A binder at this site on GM12696, a protein from the melanogaster subgroup of fruit flies, has to satisfy two kinds of chemistry. The target's N11, E14, H15 and D17 form a polar, partly acidic stretch, while its I71 and F72 present a hydrophobic loop nearby. The binder is a nanobody, numbered sequentially along its chain. All structures and outcomes here are computed, and none has been tested experimentally.

Target: MEANLLGSIINILEHMDRPMSDTELNVALGSQFRRHDPEFYHRLQVNLRDGVKRGILIQRGNLFSLQSRTIFMPMKFLKPPLCRF

Starting nanobody, the first working design: QVQLQESGGGLEQAGDSLRLSCAASGLTDSIRYSGWFRQAPGKEREFVAYIKTRSGSTYYTNSVKGRFTISRDNAKNTVYLQMNSLKPEDTAVYYCARKVLYIRGSRLVSEIYWGQGTQVTVSS

Modelled complex:
């Protein structure tokens, strides 16, 4: 299980300082975590959707960017949703 | 790795101005964002303003737009909050925050550093 993928998404968006597509994020995070399997890309999409739903990210078309208030959000608010067994 | 010191707080009357300073020391080259937050008695800490270190772009919470100005002096590693037209509702402890972004191993990581806070009191 990849911990705190949303935090990693936020860090990449901060570093690049521009909106990024889901394809660009898949490549960047896949390289960072050395994961290129469909399960990882599915988890990434789940975290992107969660980030938008929680108002952490903004989505316009296929591009994702940071909501301004996210810049100083504590890490505890960036944890992924609880996984049910 | 980053130490923050706020200064400039005090007691002011409504309509007056005050300038807060936040000096950073340590490994400051990785600071990407600097901001101010405030906490009034009995309330949650709230966002006031931030500035991007590289571009200088700013963002403000609605209640301070047109009255407060965040600025920076990168040579001094210092961020300022100019507070004009002060109101009693601006009374709070003001906290400086800095966000650093760096590489650890092969991963991009961030950390947030907070100052100890400086009291601003505005009486009518």
């Amino acid at each position: 299980m990849e911990a705190n993928l949303l935090g990693s998404i936020i860090n990449i968006l901060e570093h690049m300082d521009r909106p990024m597509s889901d394809t660009e994020l898949n490549v960047a995070l896949g390289s960072q975590f050395r994961r290129h399997d469909p399960e990882f890309y599915h988890r990434l999409q789940v975290n992107l959707r969660d980030g938008v739903k929680r108002g952490i990210l903004i989505q316009r078309g296929n591009l994702f960017s940071l909501q301004s208030r996210t810049i100083f959000m504590p890490m505890k608010f960036l944890k992924p949703p609880l996984c049910r067994f | 790795q980053v130490q923050l010191q706020e200064s400039g707080g005090g007691l002011e009357q409504a309509g007056d101005s005050l300038r807060l300073s936040c000096a950073a020391s340590g490994l400051t080259d990785s600071i990407r964002y600097s901001g101010w937050f405030r906490q009034a008695p009995g309330k949650e800490r709230e966002f006031v303003a931030y500035i991007k270190t590289r571009s200088g772009s700013t963002y403000y919470t609605n209640s301070v737009k047109g009255r407060f100005t965040i600025s920076r002096d990168n040579a001094k590693n210092t961020v300022y909050l100019q507070m004009n037209s002060l109101k009693p509702e601006d009374t709070a402890v003001y906290y400086c925050a800095r966000k650093v972004l760096y590489i650890r191993g092969s991963r991009l990581v961030s950390e947030i550093y907070w100052g100890q806070g400086t009291q601003v009191t505005v009486s009518s």

Trial 1 combines Y33W in CDR1 with K99M in CDR3. Both original residues lie against the target's E14, I71 and F72, and K99 also forms a salt bridge to E14 and a hydrogen bond to the I71 backbone. My read of the prediction is a large loss in affinity. The variant has no reliable placement. Methionine cannot make lysine's polar bonds and tryptophan may crowd the site, but the two effects are inseparable here.

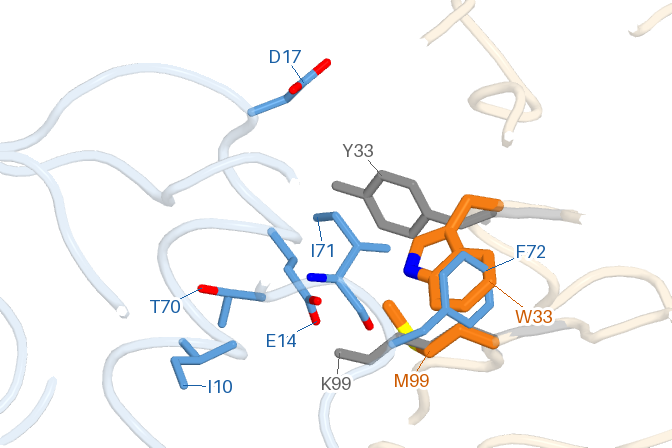
Y33W and K99M overlaid on the earlier pose near E14, I71 and F72, with old side chains gray, new ones orange and target residues blue. Each close-up shows one of several predicted models, with close polar atoms joined by dashes; some don't hold up in repeat predictions, and the text doesn't count them.

Trial 2 makes R32Y in CDR1 and L108Q in CDR3. R32 grazes the target's H15, while L108 rests on N11 and H15 and hydrogen-bonds to N11 through its backbone. For this variant, predicted binding deteriorates. Its position is uncertain, though glutamine may cover H15 less well than leucine.

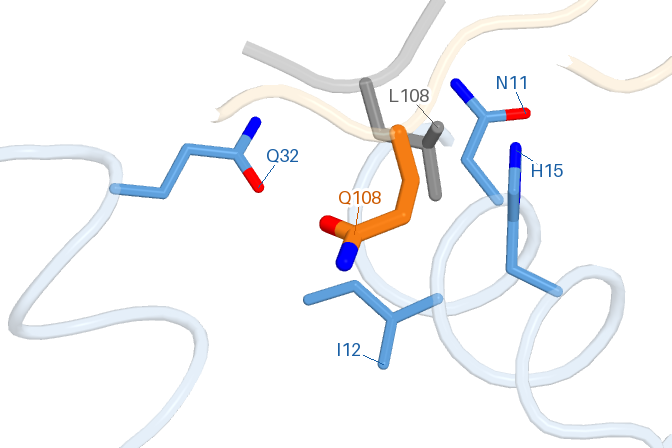
L108Q near the target's N11, I12, H15 and Q32.

Trial 3 pairs G35Y in CDR1 with Y50F in CDR2. G35 just reaches the target's F72, and Y50 sits against S68, I71 and F72. The pair likely makes a much looser binder. No trustworthy pose emerges. A ring in place of glycine could take space that F72 needs, and losing the hydroxyl at 50 could also matter.

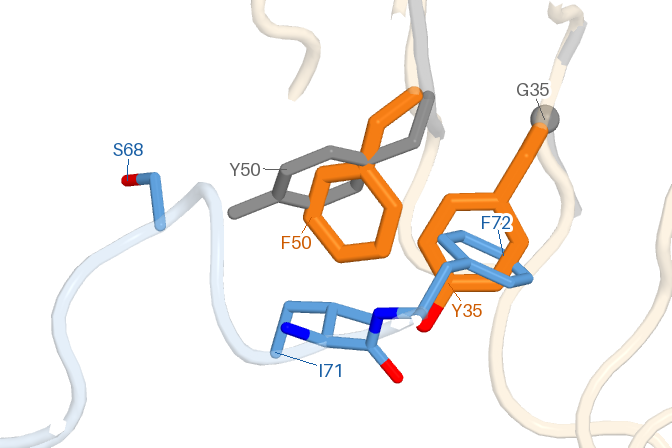
G35Y and Y50F overlaid on the earlier pose by the target's S68, I71 and F72.

Trial 4 is K52R, at a CDR2 lysine salt-bridged to the target's D17. The computed binding call is a large loss. The complex is poorly defined. Since the charge is retained, arginine's longer reach and broader tip are the probable difficulty.

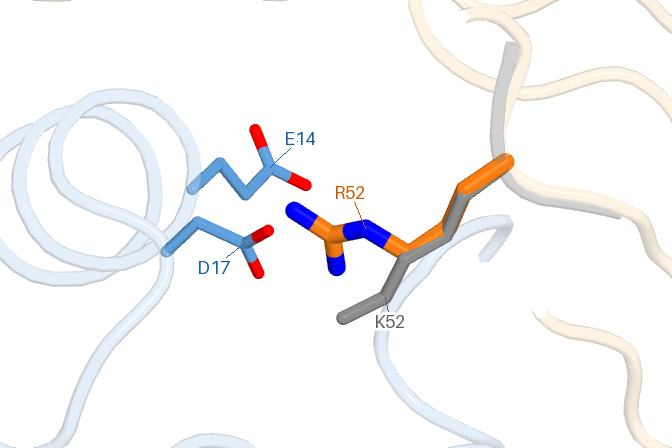
K52R overlaid on the earlier pose near the target's E14 and D17.

Trial 5 is Y33V, shrinking the side chain that meets the target's E14, I71 and F72. The binder bearing it is predicted to stick far worse than the working design. There are no dependable contacts to inspect, but with these neighbours valine may leave too much of the ring's space empty.

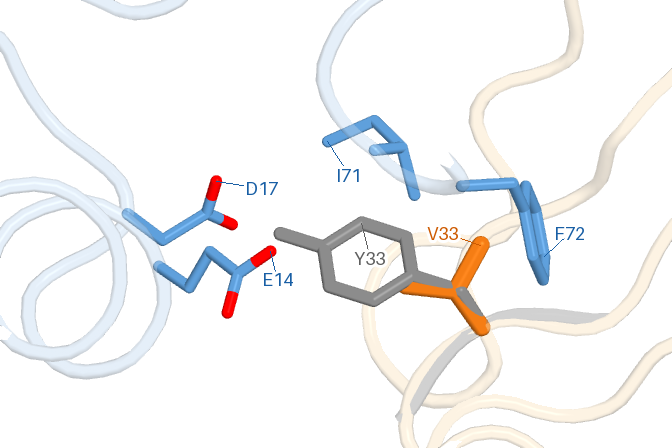
Y33V overlaid on the earlier pose by the target's E14, D17, I71 and F72.

Trial 6 makes Y59W in CDR2 and L101T in CDR3. Y59 brushes the target's S68, and L101 lies across N11, E14 and H15. Should the binder carry both, its affinity is expected to fall. The docking is uncertain. Threonine offers the helix less nonpolar surface, although the tryptophan may also contribute.

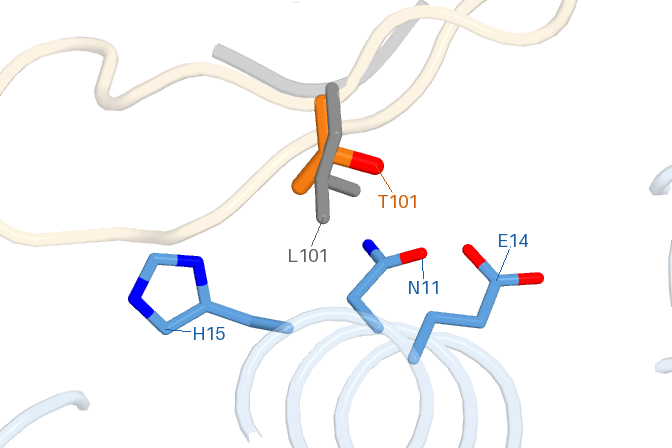
L101T beside the target's N11, E14 and H15.

Trial 7 is L108H, replacing the leucine that rests on the target's N11 and H15. My read is a predicted gain in affinity. H108 keeps those contacts and the backbone bond to N11, reaches I12 and hydrogen-bonds to Q32, while the binder's R107 leaves the target's F33. Imidazole probably suits this mixed surface because it can both pack and hydrogen-bond. L108H enters the working design.

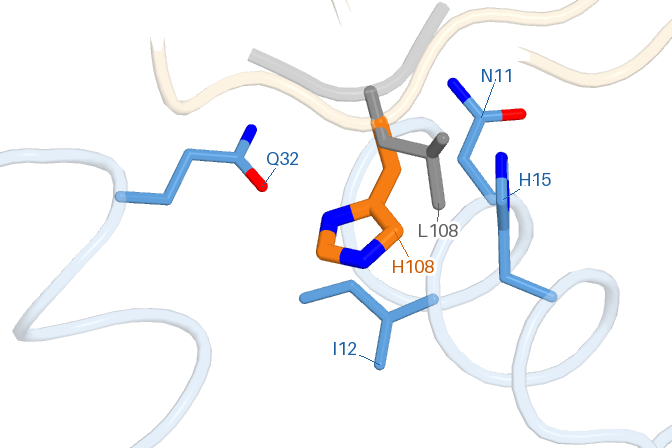
L108H among the target's N11, I12, H15 and Q32.

Trial 8 combines R32E with I103Y in CDR3. In the working design, R32 now hydrogen-bonds to the target's H15 backbone, and I103 only skims H15. For this variant, binding probably weakens. Y103 settles against H15, but E32 finds no lasting partner. Glutamate cannot donate arginine's hydrogen bond and may be repelled by the target's E14 and D17, which could outweigh the added packing.

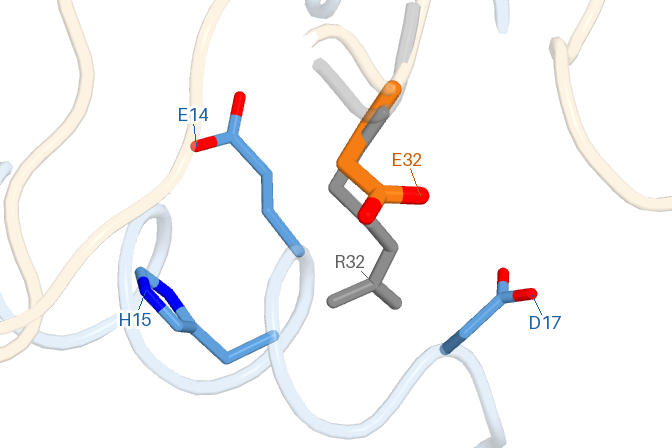
R32E near the target's E14, H15 and D17.

Trial 9 is L101M, where leucine now touches the target's E14 and H15. The mutation likely makes a looser binder than the working design. Methionine touches the same residues, so the contacts do not explain the loss. Its greater flexibility is one possible cost.

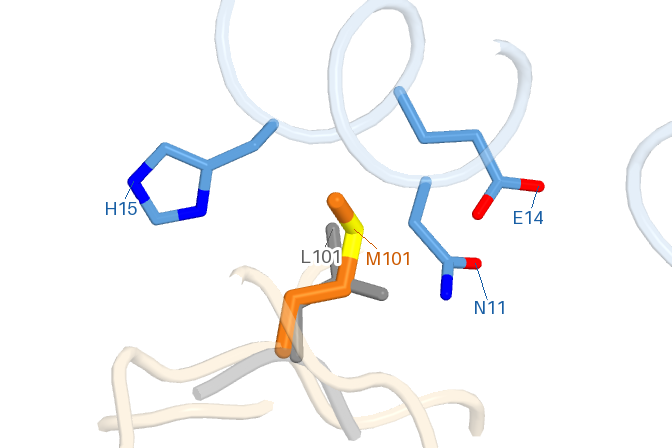
L101M by the target's N11, E14 and H15.

Trial 10 puts Y33V and K52R together. Y33 now leans on the target's I71 and F72, and K52 lies against D17 in a salt bridge. The predicted binding call is a large loss. V33 keeps both hydrophobic partners, and R52 keeps the bridge and reaches I71, but the binder's K99 stops packing against I71. So little changes that the size of the loss is hard to explain.

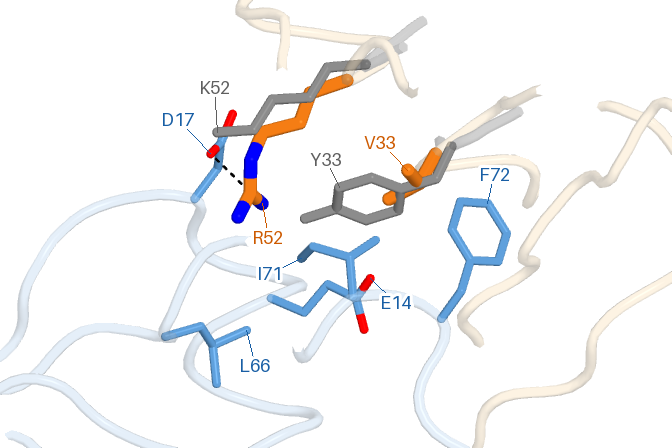
Y33V and K52R with the target's E14, D17, I71 and F72.

Trial 11 makes K99F and R107K, both in CDR3. K99 bonds to the target's E14 and I71 backbone and lies along I71 and F72, while R107 rests on Q32. The binder bearing both is expected to stick far worse. It has no settled orientation. As in trial 1, a hydrophobic residue at 99 leaves E14 without its charge partner, a plausible cause that neither trial isolates.

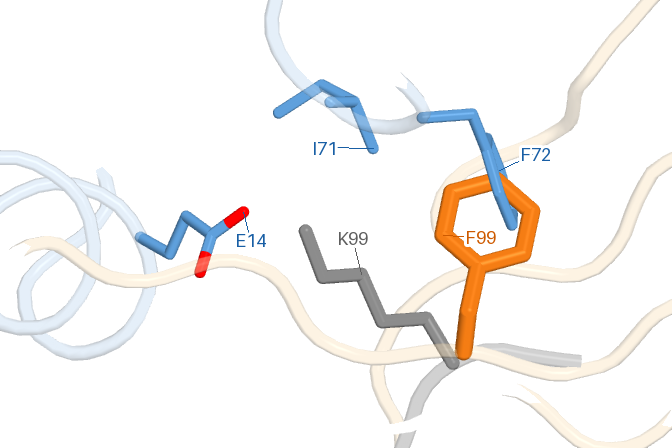
K99F overlaid on the earlier pose near the target's E14, I71 and F72.

Trial 12 pairs K52R with L101F, changing the lysine at the target's D17 and the leucine over E14 and H15. Should the binder carry these, its modelled affinity falls steeply. No credible pose results. K52R fared as badly alone in the starting design, so this says little about phenylalanine.

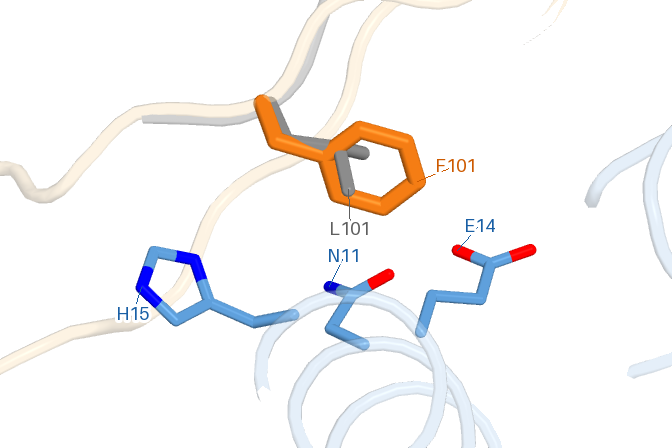
L101F near the target's N11, E14 and H15.

Trial 13 combines R32N and L101I. R32 bonds to the target's H15 backbone, and L101 covers E14 and H15. My read of the prediction is a large loss in affinity. The binding geometry is unresolved. Asparagine may be too short to reach the backbone, and isoleucine's early branch may fit the helix poorly.

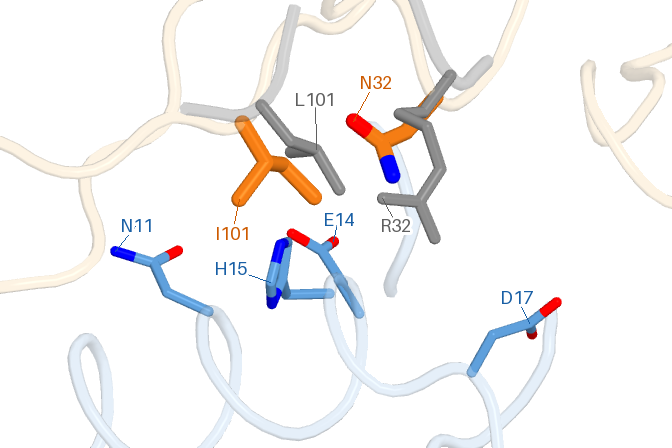
R32N and L101I by the target's N11, E14, H15 and D17.

Trial 14 makes K52R together with S110E in CDR3. K52 pairs with the target's D17, and S110 hydrogen-bonds to N11. For this variant, predicted binding deteriorates sharply. The nanobody cannot be placed with confidence. Arginine at 52 is again suspect, and glutamate may be too long to reproduce serine's bond.

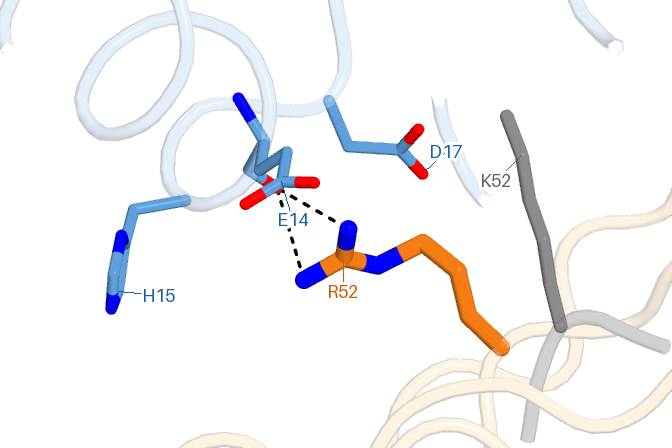
K52R near the target's E14, H15 and D17.

Trial 15 combines R107P with the reversion H108L. R107 touches the target's Q32, while H108 contacts N11, I12 and H15 and hydrogen-bonds to N11 and Q32. The pair likely gives a looser binder. The pose moves, with P107 making no persistent contact and L108 landing on the target's I56. The binder's L101 loses H15, and its S110 loses N11. Proline may distort CDR3 just as the histidine's support is removed.

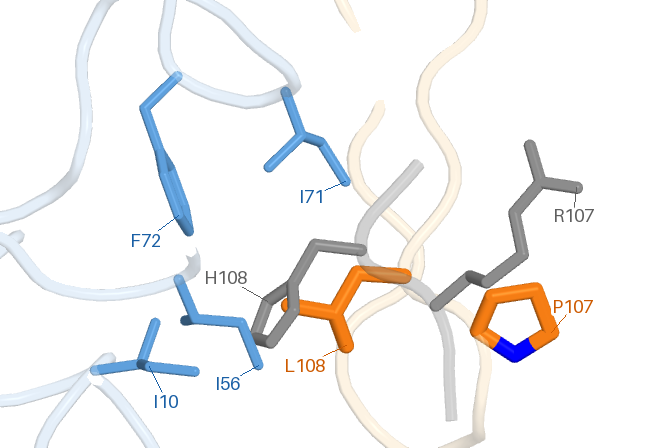
R107P and H108L, with the old binder overlaid on the new pose, near the target's I10, I56, I71 and F72.

Trial 16 pairs Y33V with L101F. Y33 sits on the target's I71 and F72, and L101 on E14 and H15. The computed binding call is a large gain, and both mutations are kept. V33 retains only F72, while F101 covers E14 and H15. Elsewhere the binder's F47 gains the target's M73, I103 gains H15 and S106 gains S31, although K99 lets go of I71 and H108 stops packing against N11. A smaller residue at 33 and a larger one at 101 may let the nanobody reseat over a broader surface. Each appeared in earlier losses, so the benefit may depend on the combination, and neither can take sole credit.

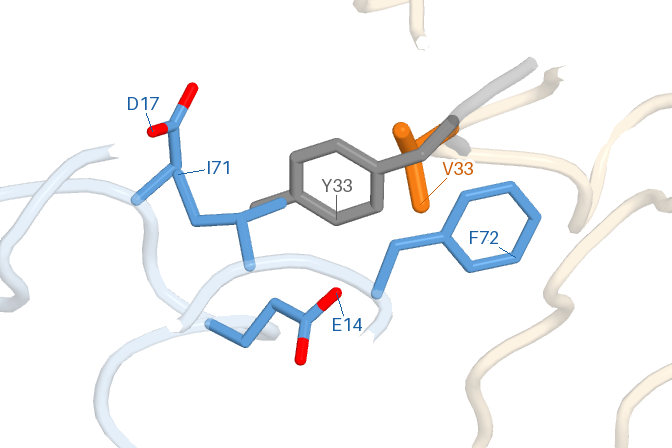
Y33V beside the target's E14, D17, I71 and F72.

The best design overall carries Y33V, L101F and L108H. It is predicted to bind far better than the start, with moderate confidence in the modelled interface.

Final nanobody: QVQLQESGGGLEQAGDSLRLSCAASGLTDSIRVSGWFRQAPGKEREFVAYIKTRSGSTYYTNSVKGRFTISRDNAKNTVYLQMNSLKPEDTAVYYCARKVFYIRGSRHVSEIYWGQGTQVTVSS

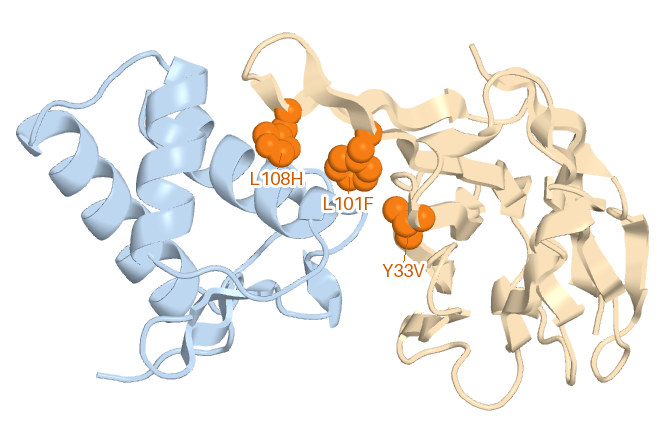
The final complex, with the target pale blue, the binder pale orange and side chains that differ from the start as orange spheres.

The predictions favor a hydrophobic cradle for the target's F72, built from the binder's V33, F37, Y50, A97 and I112, with glycine left at 35. They favor lysines at binder positions 52 and 99, facing the target's D17 and E14 respectively. Around the target's H15 they favor R32 bonding to the backbone, phenylalanine at 101 together with valine at 33, and histidine at 108, which also bonds to the target's N11 and Q32. The small, polar S110 gives N11 another partner.

The clearest things to avoid are arginine at binder position 52, methionine at 101, and valine at 33 while 101 remains leucine. Hydrophobic residues at 99, replacements for R32, glutamate at 110 and proline at 107 also accompany predicted losses, though each was tried only alongside another mutation.